# Mutating a minibinder against a Flavobacteriales transcriptional repressor

The target was a transcriptional repressor from a Flavobacteriales bacterium, or possibly one domain of it.

Target sequence: MSLAKEILKSNGLKLTENRRVILNQFISTEYALSYSDINSMIKRKLDKVTVYRTLKSFEESGIIHEVVDGGSQVKYALCNSNSCSSEHHNDTHIHFKCNDCEKTYCIDDIMIPRIKLPSQFQQESQSVFIQGKCEKCKTAI

Starting binder: SLGDYSAREIRAMFLIVKPAVRRRAGDPVLQDLARRFWDALRIRKDNEESMRLLMQIAARLRQ

A model of the two together, with the target as the first chain:
């Protein structure tokens, strides 16, 4: 029994091969994935509309969240908190983009400081974006 | 065994129960278990304790 099948079932998503294959990429990958990443990683030919619809359904279900990294493509990663939901999608993690390889990681073992906003503002989300070199790229020649 | 799962597998397993945990936002025991689960998995990097907490979440959801 695959974890992807169980996740889809419990989140009220009909099991399809396209959903299973795409979700498995998120389960097995340590960095955030764009459409282009998913398209290159999956051996099945999936059209752009099918992938886009799948990603949207996963985001609305709280399975994945959008990763803010300043890049040209939207990236997504598995949710790793209680707050990733379609109604309360709150990204409280640090996103680290490697400028050399373009991979973006969710750094989830550091707490983001609480920011006190003036009372006229209601915070709905917070993210911290950091750029630099990842472990592999900082040691490469 | 409880120590045989990677952190990513444990995270994926939580996604199985997450909808039910969210539906019971008014259950403070369940919400505390979920908070402790993420602390164990993310901060303390304790996969065995994370799995134990996940099993307690699943048991609570059956009540």
């Amino acid at each position: 029994m695959s974890l992807a099948k169980e996740i889809l079932k419990s989140n009220g998503l009909k099991l399809t091969e396209n959903r299973r294959v795409i979700l498995n990429q998120f389960i097995s990958t340590e960095y955030a994935l764009s459409y282009s990443d998913i398209n290159s990683m999956i051996k099945r030919k999936l059209d752009k509309v099918t992938v886009y619809r799948t990603l949207k359904s996963f985001e609305e279900s709280g399975i994945i969240h959008e990763v803010v990294d300043g890049g040209s493509q939207v990236k997504y990663a598995l949710c790793n908190s209680n707050s990733c939901s379609s109604e309360h999608h709150n990204d409280t993690h640090i996103h680290f983009k490697c400028n050399d390889c373009e991979k973006t990681y969710c750094i989830d073992d550091i707490m983001i400081p609480r920011i006190k906003l003036p009372s006229q503002f209601q915070q709905e989300s917070q993210s911290v974006f950091i750029q630099g070199k990842c472990e592999k790229c900082k040691t490469a020649i | 065994s409880l120590g045989d799962y990677s952190a990513r597998e444990i995270r994926a397993m939580f996604l199985i129960v997450k909808p039910a945990v969210r539906r019971r936002a008014g259950d403070p025991v369940l919400q505390d278990l979920a908070r402790r689960f993420w602390d164990a998995l993310r901060i303390r990097k304790d996969n065995e304790e994370s799995m134990r907490l996940l099993m307690q979440i699943a048991a609570r959801l059956r009540q």

All structures and binding effects described here were predicted computationally, and none was measured in an experiment.

## I16M and K45R

In the starting binder, the first parent, Ile16 on helix 1 lay against target Glu6 and Ile7, its backbone hydrogen-bonded to Ser10. The binder's loop residue Lys45 formed a salt bridge with target Asp109. Together, I16M and K45R were predicted to destabilize the complex severely. No reliable binding mode emerged, so the contacts could not show which mutation was responsible.

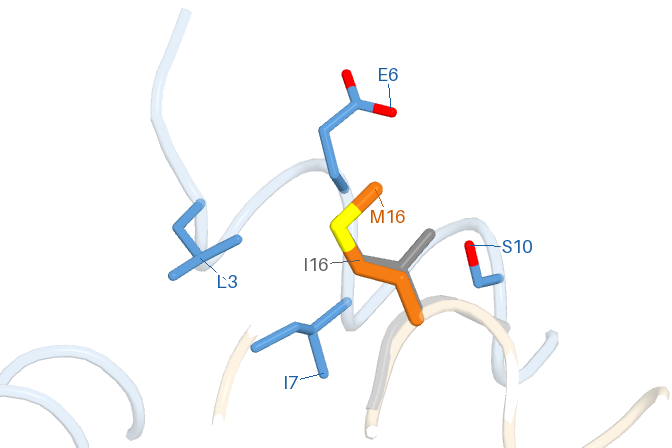
I16M beside target Glu6, Ile7 and Ser10, with the old side chain gray, the new one orange and target residues blue. The close-ups each come from a single predicted structure, whose polar contacts are dashed; a bond that most other predictions lack is treated as absent in the text.

## R42I and K45R

This mutant paired K45R with R42I on helix 2, where Arg42 had hydrogen-bonded to the backbone of target Asn80 and Asp108. The predicted effect was negative. Arg45 kept the bridge to target Asp109, but Ile42 merely rested against Asp108 and Asp109, and binder Arg8 also lost its bonds to the target backbone. The missing hydrogen bonds were a plausible cause.

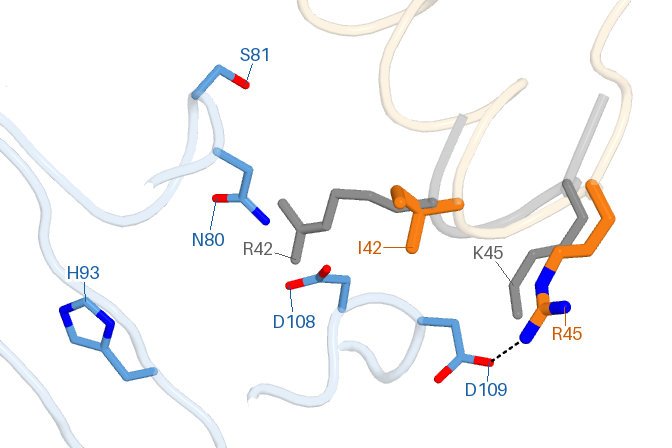
R42I and K45R near target Asn80, Asp108 and Asp109.

## I16H

I16H replaced only the isoleucine lying against Glu6 and Ile7 on the target's helix. It was predicted to weaken binding greatly, and the binder could not be placed with confidence. A flat, polar ring was probably a poor substitute for a branched hydrocarbon next to target Ile7.

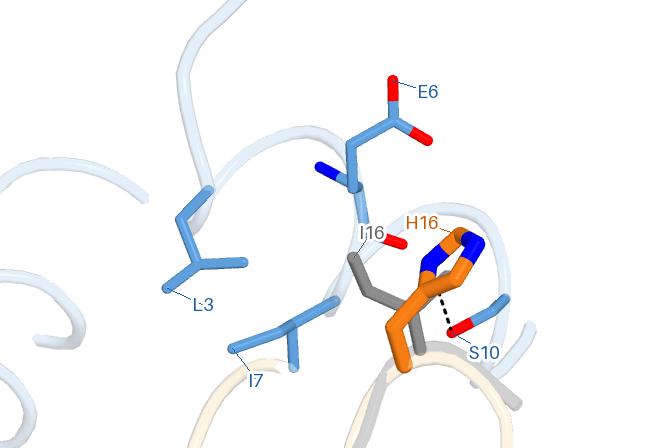
I16H beside target Glu6, Ile7 and Ser10.

## R42I

Made alone, R42I removed the arginine that reached the backbone of target Asn80 and Asp108. It was computed to be unfavorable even without K45R. Ile42 again touched target Asp108 and Asp109, while binder Arg11 lost its salt bridge and Lys45 packed less closely. This acidic loop seemed to prefer a positively charged hydrogen-bond donor.

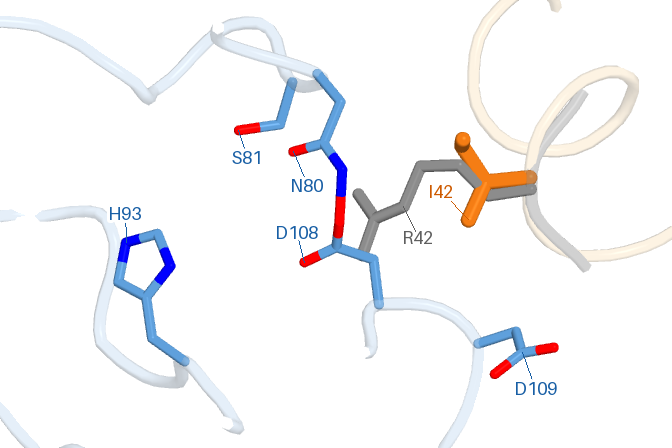
R42I near target Asn80, Asp108 and Asp109.

## R8K and R35L

Binder Arg8, on helix 1, bonded to the backbone of target Phe26, Ile27 and Thr29, whereas Arg35 on helix 2 only grazed target Asn82. Combining R8K with R35L was expected to hurt. Lys8 switched to the backbone of target Ser28 and a salt bridge with Glu30, and Leu35 stayed peripheral. Lysine cannot reproduce the spread of donors on a guanidinium group, which may explain the loss, though neither mutation was isolated.

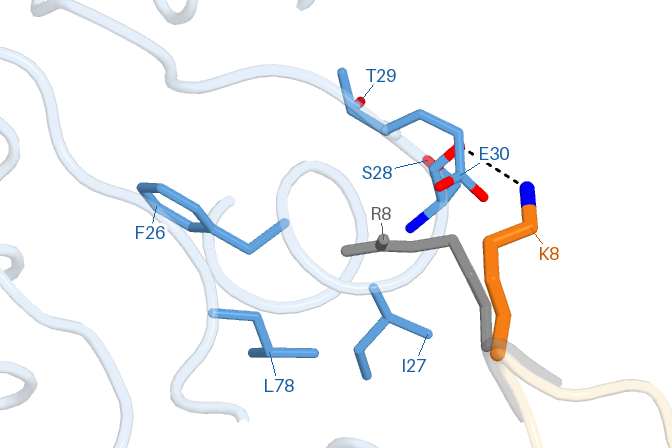
R8K beside the target stretch from Phe26 to Glu30.

## R22Q and M55E

R22Q changed a helix 1 arginine that hydrogen-bonded to target Ser85 and the backbone of Asn82, while M55E changed a helix 3 methionine with no lasting target contact. The pair was predicted to stabilize the complex, and this mutant became the parent.

Gln22 only skimmed the target loop, and Glu55 stayed off the interface. Binder Leu15 and Lys18 both gained contact with target Cys79, although the lysine lost its bond to the Ser81 backbone. The helix may have settled better against the loop, but the gain could not be assigned to either mutation.

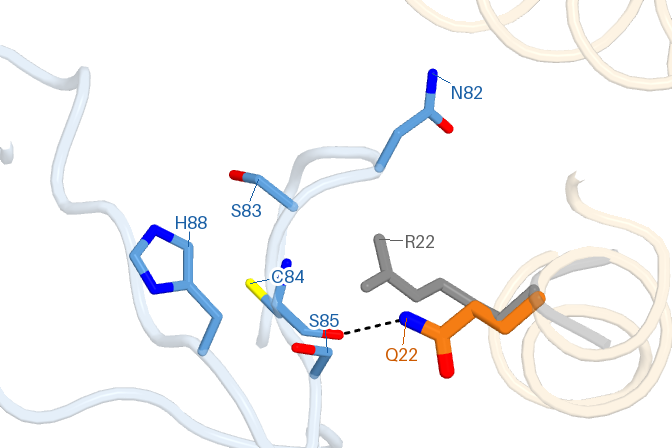
R22Q near target Asn82, Cys84 and Ser85.

## P19R

Pro19, within binder helix 1, sat against target Asn11. P19R was computed to be strongly unfavorable. The arginine touched target Ser10 and added hydrogen bonds to Asn11 and the Ser61 backbone, but binder Ile16 lost its backbone bond, and Arg11 and Lys18 lost packing. Replacing proline probably altered the shape or seating of the helix, at a cost the new bonds could not repay.

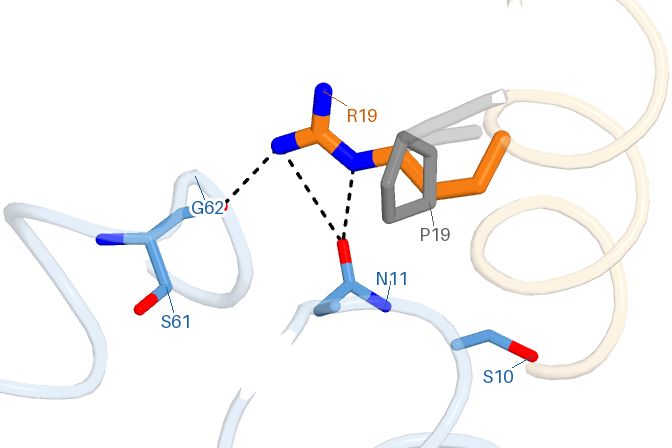
P19R among target Ser10, Asn11, Ser61 and Gly62.

## A12S and L15I

On helix 1, Ala12 touched target Ile27, and Leu15 nestled among target Ile7, Leu78 and Cys79. A12S with L15I was predicted to weaken binding. Ile15 kept the leucine's partners, but Ser12 made only glancing contacts, and binder Lys18 lost its bond to the backbone of target Cys84. Either a hydroxyl on a hydrophobic surface or the altered branching at position 15 could have been responsible.

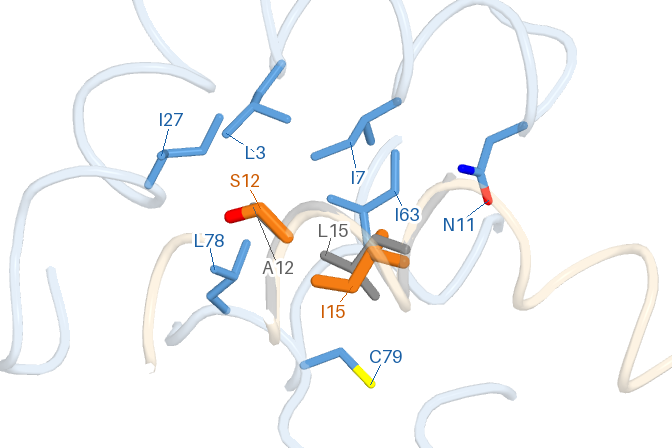
A12S and L15I near target Ile7, Ile27, Leu78 and Cys79.

## R8Y and I16S

R8Y removed the arginine bonded to the target backbone around Ile27, and I16S removed the isoleucine covering target Glu6 and Ile7. The predicted effect was strongly negative. The binder adopted a different pose, with Tyr8 against target Ser28 and Glu30, and Ser16 bonded backbone to backbone with target Asn80. The original placement apparently could not survive both changes at once.

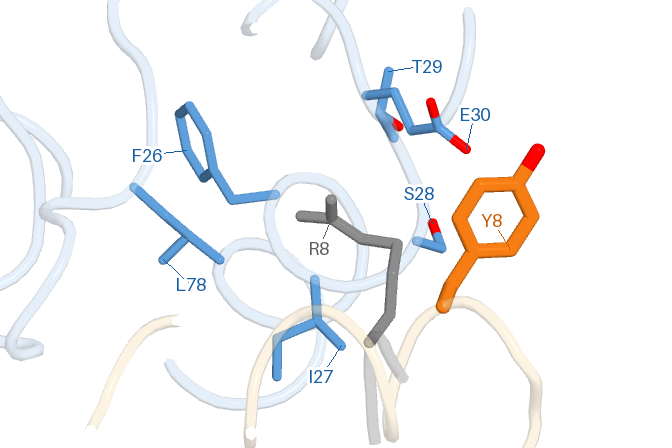
R8Y beside the target stretch from Phe26 to Glu30.

## K18L

The parent's Lys18, on helix 1, lay along target Cys79 and Cys84 and hydrogen-bonded to the latter's backbone. K18L was expected to hurt. Leu18 touched target Asn82 instead, and new polar contacts from binder Gln22 and Arg42 did not compensate. The loop probably suited lysine's longer reach and terminal amine.

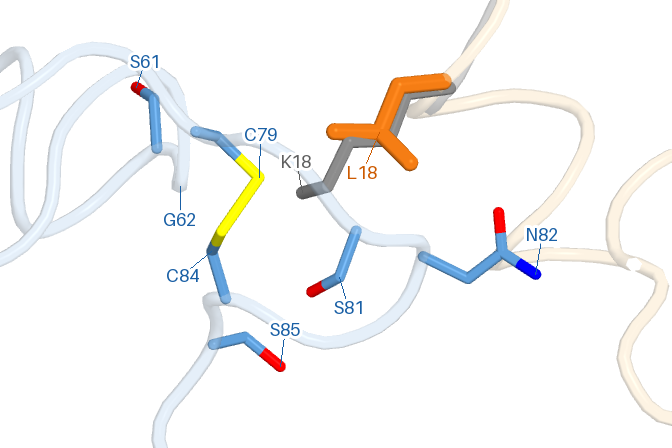
K18L near target Cys79, Asn82 and Cys84.

## P28A

Pro28, on binder helix 2, had no persistent contact with the target. P28A was predicted to be roughly neutral, and the parent was retained. Ala28 was equally uninvolved, as might be expected away from the interface. Binder Gln22 gained a bond to the backbone of target Asn82 without evident benefit.

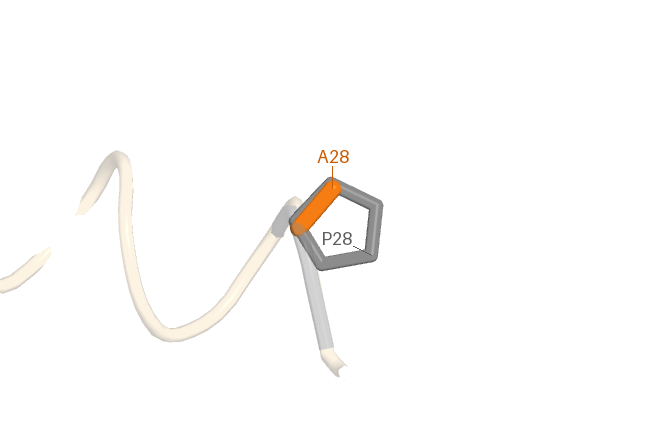
P28A, with no target residue near enough to show.

## P19V

P19V put a small, branched side chain in place of the proline resting on target Asn11. It was predicted to destabilize the complex greatly, leaving no dependable pose. Since valine fared poorly despite being close to proline in size, the ring or its influence on the backbone probably mattered more than bulk.

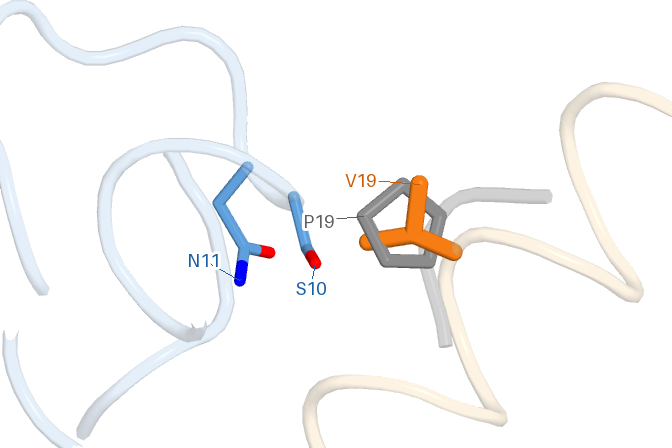
P19V beside target Ser10 and Asn11.

## L15Y and P19D

L15Y enlarged the residue facing target Ile7, Leu78 and Cys79, while P19D put a charge where proline had met target Asn11. The pair was computed to be highly unfavorable, and no convincing complex formed. Losing the proline might have been enough, given the earlier mutants, although tyrosine could also have crowded its site.

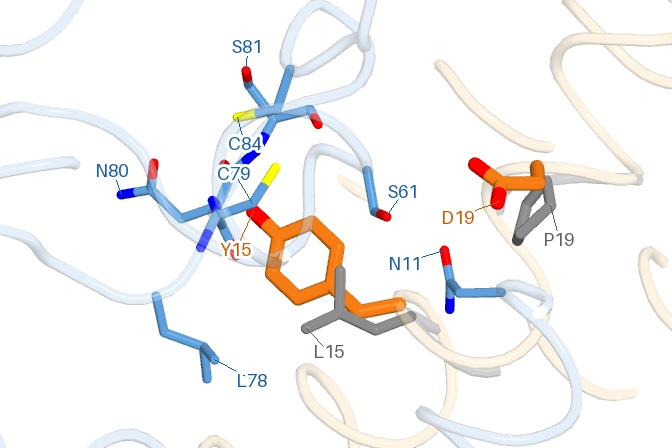
L15Y and P19D laid onto the parent's pose, near target Asn11, Leu78 and Cys79.

## L15H

L15H changed only the leucine in the hydrophobic patch around target Ile7 and Leu78. The predicted effect was negative. His15 kept those partners, reached target Ile63 and bonded to the Cys79 backbone, yet binder Arg8 and Lys18 lost bonds to the backbone of target Phe26 and Cys84, respectively. Burying a polar ring and disturbing these contacts likely outweighed the additions.

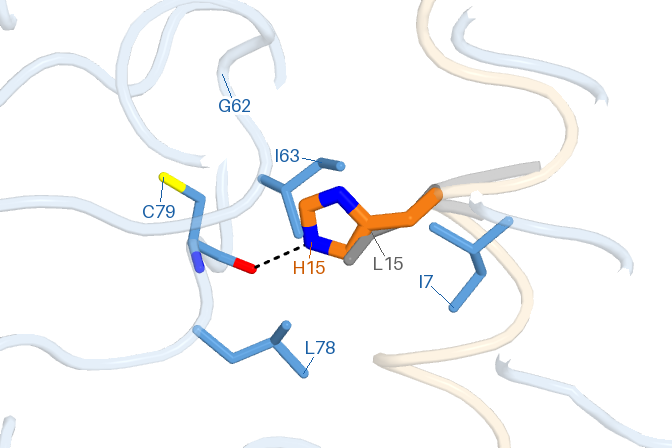
L15H among target Ile7, Ile63, Leu78 and Cys79.

## A12T and L15Y

A12T and L15Y added bulk on adjacent turns of helix 1, where alanine had met target Ile27 and leucine had met Ile7, Leu78 and Cys79. The mutant was predicted to weaken binding drastically. With no trustworthy pose to inspect, overfilling of the hydrophobic patch remained only a reasonable guess.

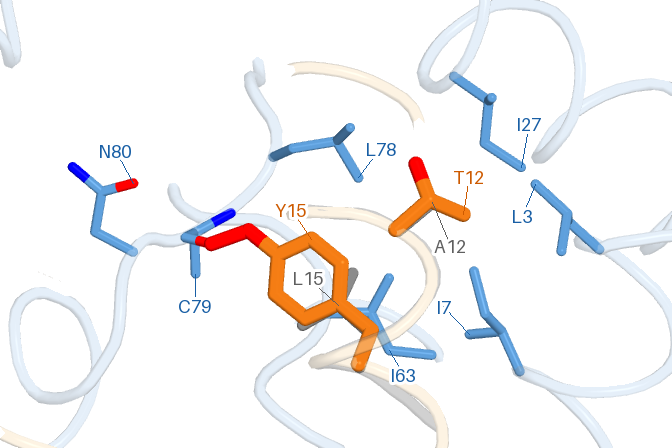
A12T and L15Y near target Ile7, Ile27, Leu78 and Cys79.

## R35D

R35D reversed the charge of the helix 2 arginine that only brushed target Asn82. It was predicted to strengthen binding and was carried forward with R22Q and M55E. Asp35 formed a hydrogen bond with target Asn82, suggesting that a short acceptor was better placed to meet this amide than the long arginine had been.

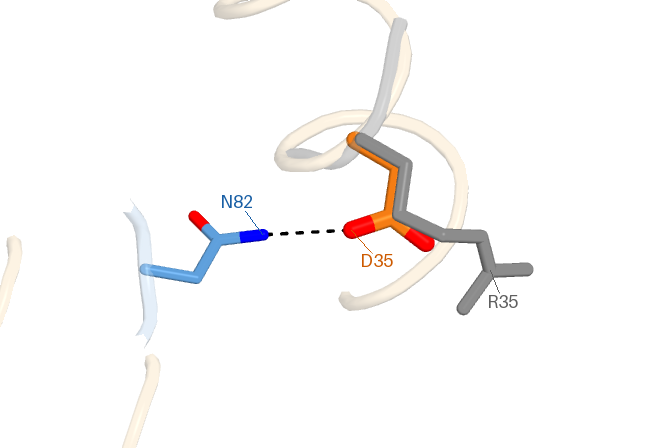
R35D beside target Asn82.

## F14L

Phe14, on binder helix 1, made only marginal contact with target Asn82. F14L was expected to hurt badly. Leu14 lay against target Asn80 and Ser81, but binder Asp35 lost its new hydrogen bond, Lys18 left target Cys79, and Arg8 released the backbone of target Phe26. Such scattered losses suggested that the aromatic ring helped hold the binder's helices in position.

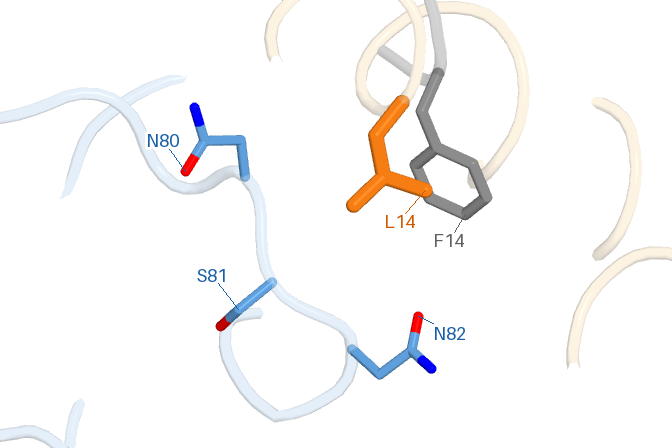
F14L near target Asn80, Ser81 and Asn82.

## R11N

Binder Arg11, on helix 1, lay across target Leu78 and Asn80 and formed a salt bridge with Asp108. R11N was computed to be favorable, and the mutant became the parent. The new asparagine gave up the bridge, stayed against target Asn80 and hydrogen-bonded to the Cys79 backbone. A short side chain bonding to the main chain may have cost less to immobilize than a flexible arginine.

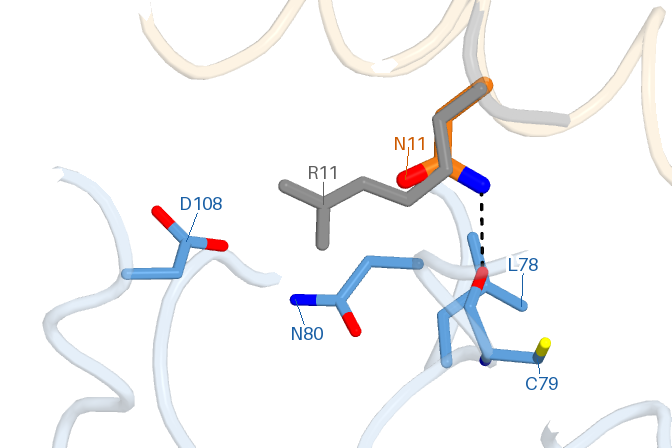
Binder R11N among target Leu78, Cys79, Asn80 and Asp108.

## A12M

In this parent, Ala12 fitted against target Leu3 and Ile27. A12M was predicted to destabilize the complex severely. Met12 kept both partners and reached target Leu78, but binder Glu9 came away from target Leu3, and the Leu15 backbone lost its bond to target Asn11. The longer side chain probably wedged helix 1 away from the surface.

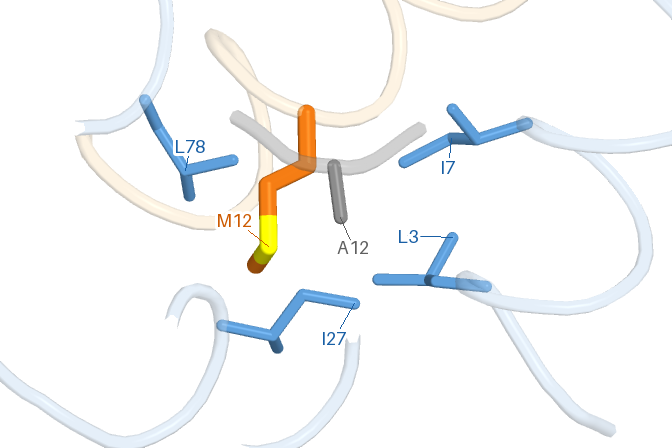
A12M among target Leu3, Ile7, Ile27 and Leu78.

## The final design: R11N, R22Q, R35D and M55E

The best design was the R11N mutant, which also carried R22Q, R35D and M55E. Together, these mutations were computed to be far more favorable than the starting sequence, and the interface was modelled with confidence.

Final binder: SLGDYSAREINAMFLIVKPAVQRRAGDPVLQDLADRFWDALRIRKDNEESMRLLEQIAARLRQ

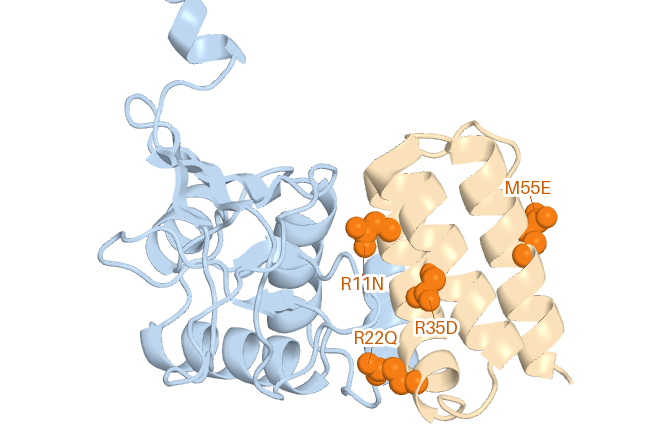
The final complex, with the target pale blue, the binder pale orange and the side chains that differ from the start as orange spheres.

## What the predictions favored

The predictions favored a closely seated helix 1 on the hydrophobic surface formed by target Leu3, Ile7, Ile27 and Leu78. That meant a small alanine at binder position 12, aliphatic Leu15 and Ile16, and Pro19 against target Asn11. Binder Phe14 also mattered despite little direct contact, perhaps as internal support.

Around this core, the models favored hydrogen-bond donors directed at the target's backbone: binder Arg8 to target Phe26, Ile27 and Thr29, binder Asn11 to target Cys79, and binder Arg42 to target Asn80, with its charge paired to Asp108. Along the target loop from Cys79 to Asn82, lysine was preferred to leucine at binder position 18, and aspartate to arginine at 35. Binder Trp38 also engaged this loop, though it was never varied.

The changes to avoid, by these predictions, were bulky or polar substitutions at binder positions 12, 15 and 16, replacement of Pro19 or Phe14, and loss of Arg42 or probably Arg8, which changed only in double mutants. Extra contacts at one residue were generally a poor trade when they loosened the rest of the interface.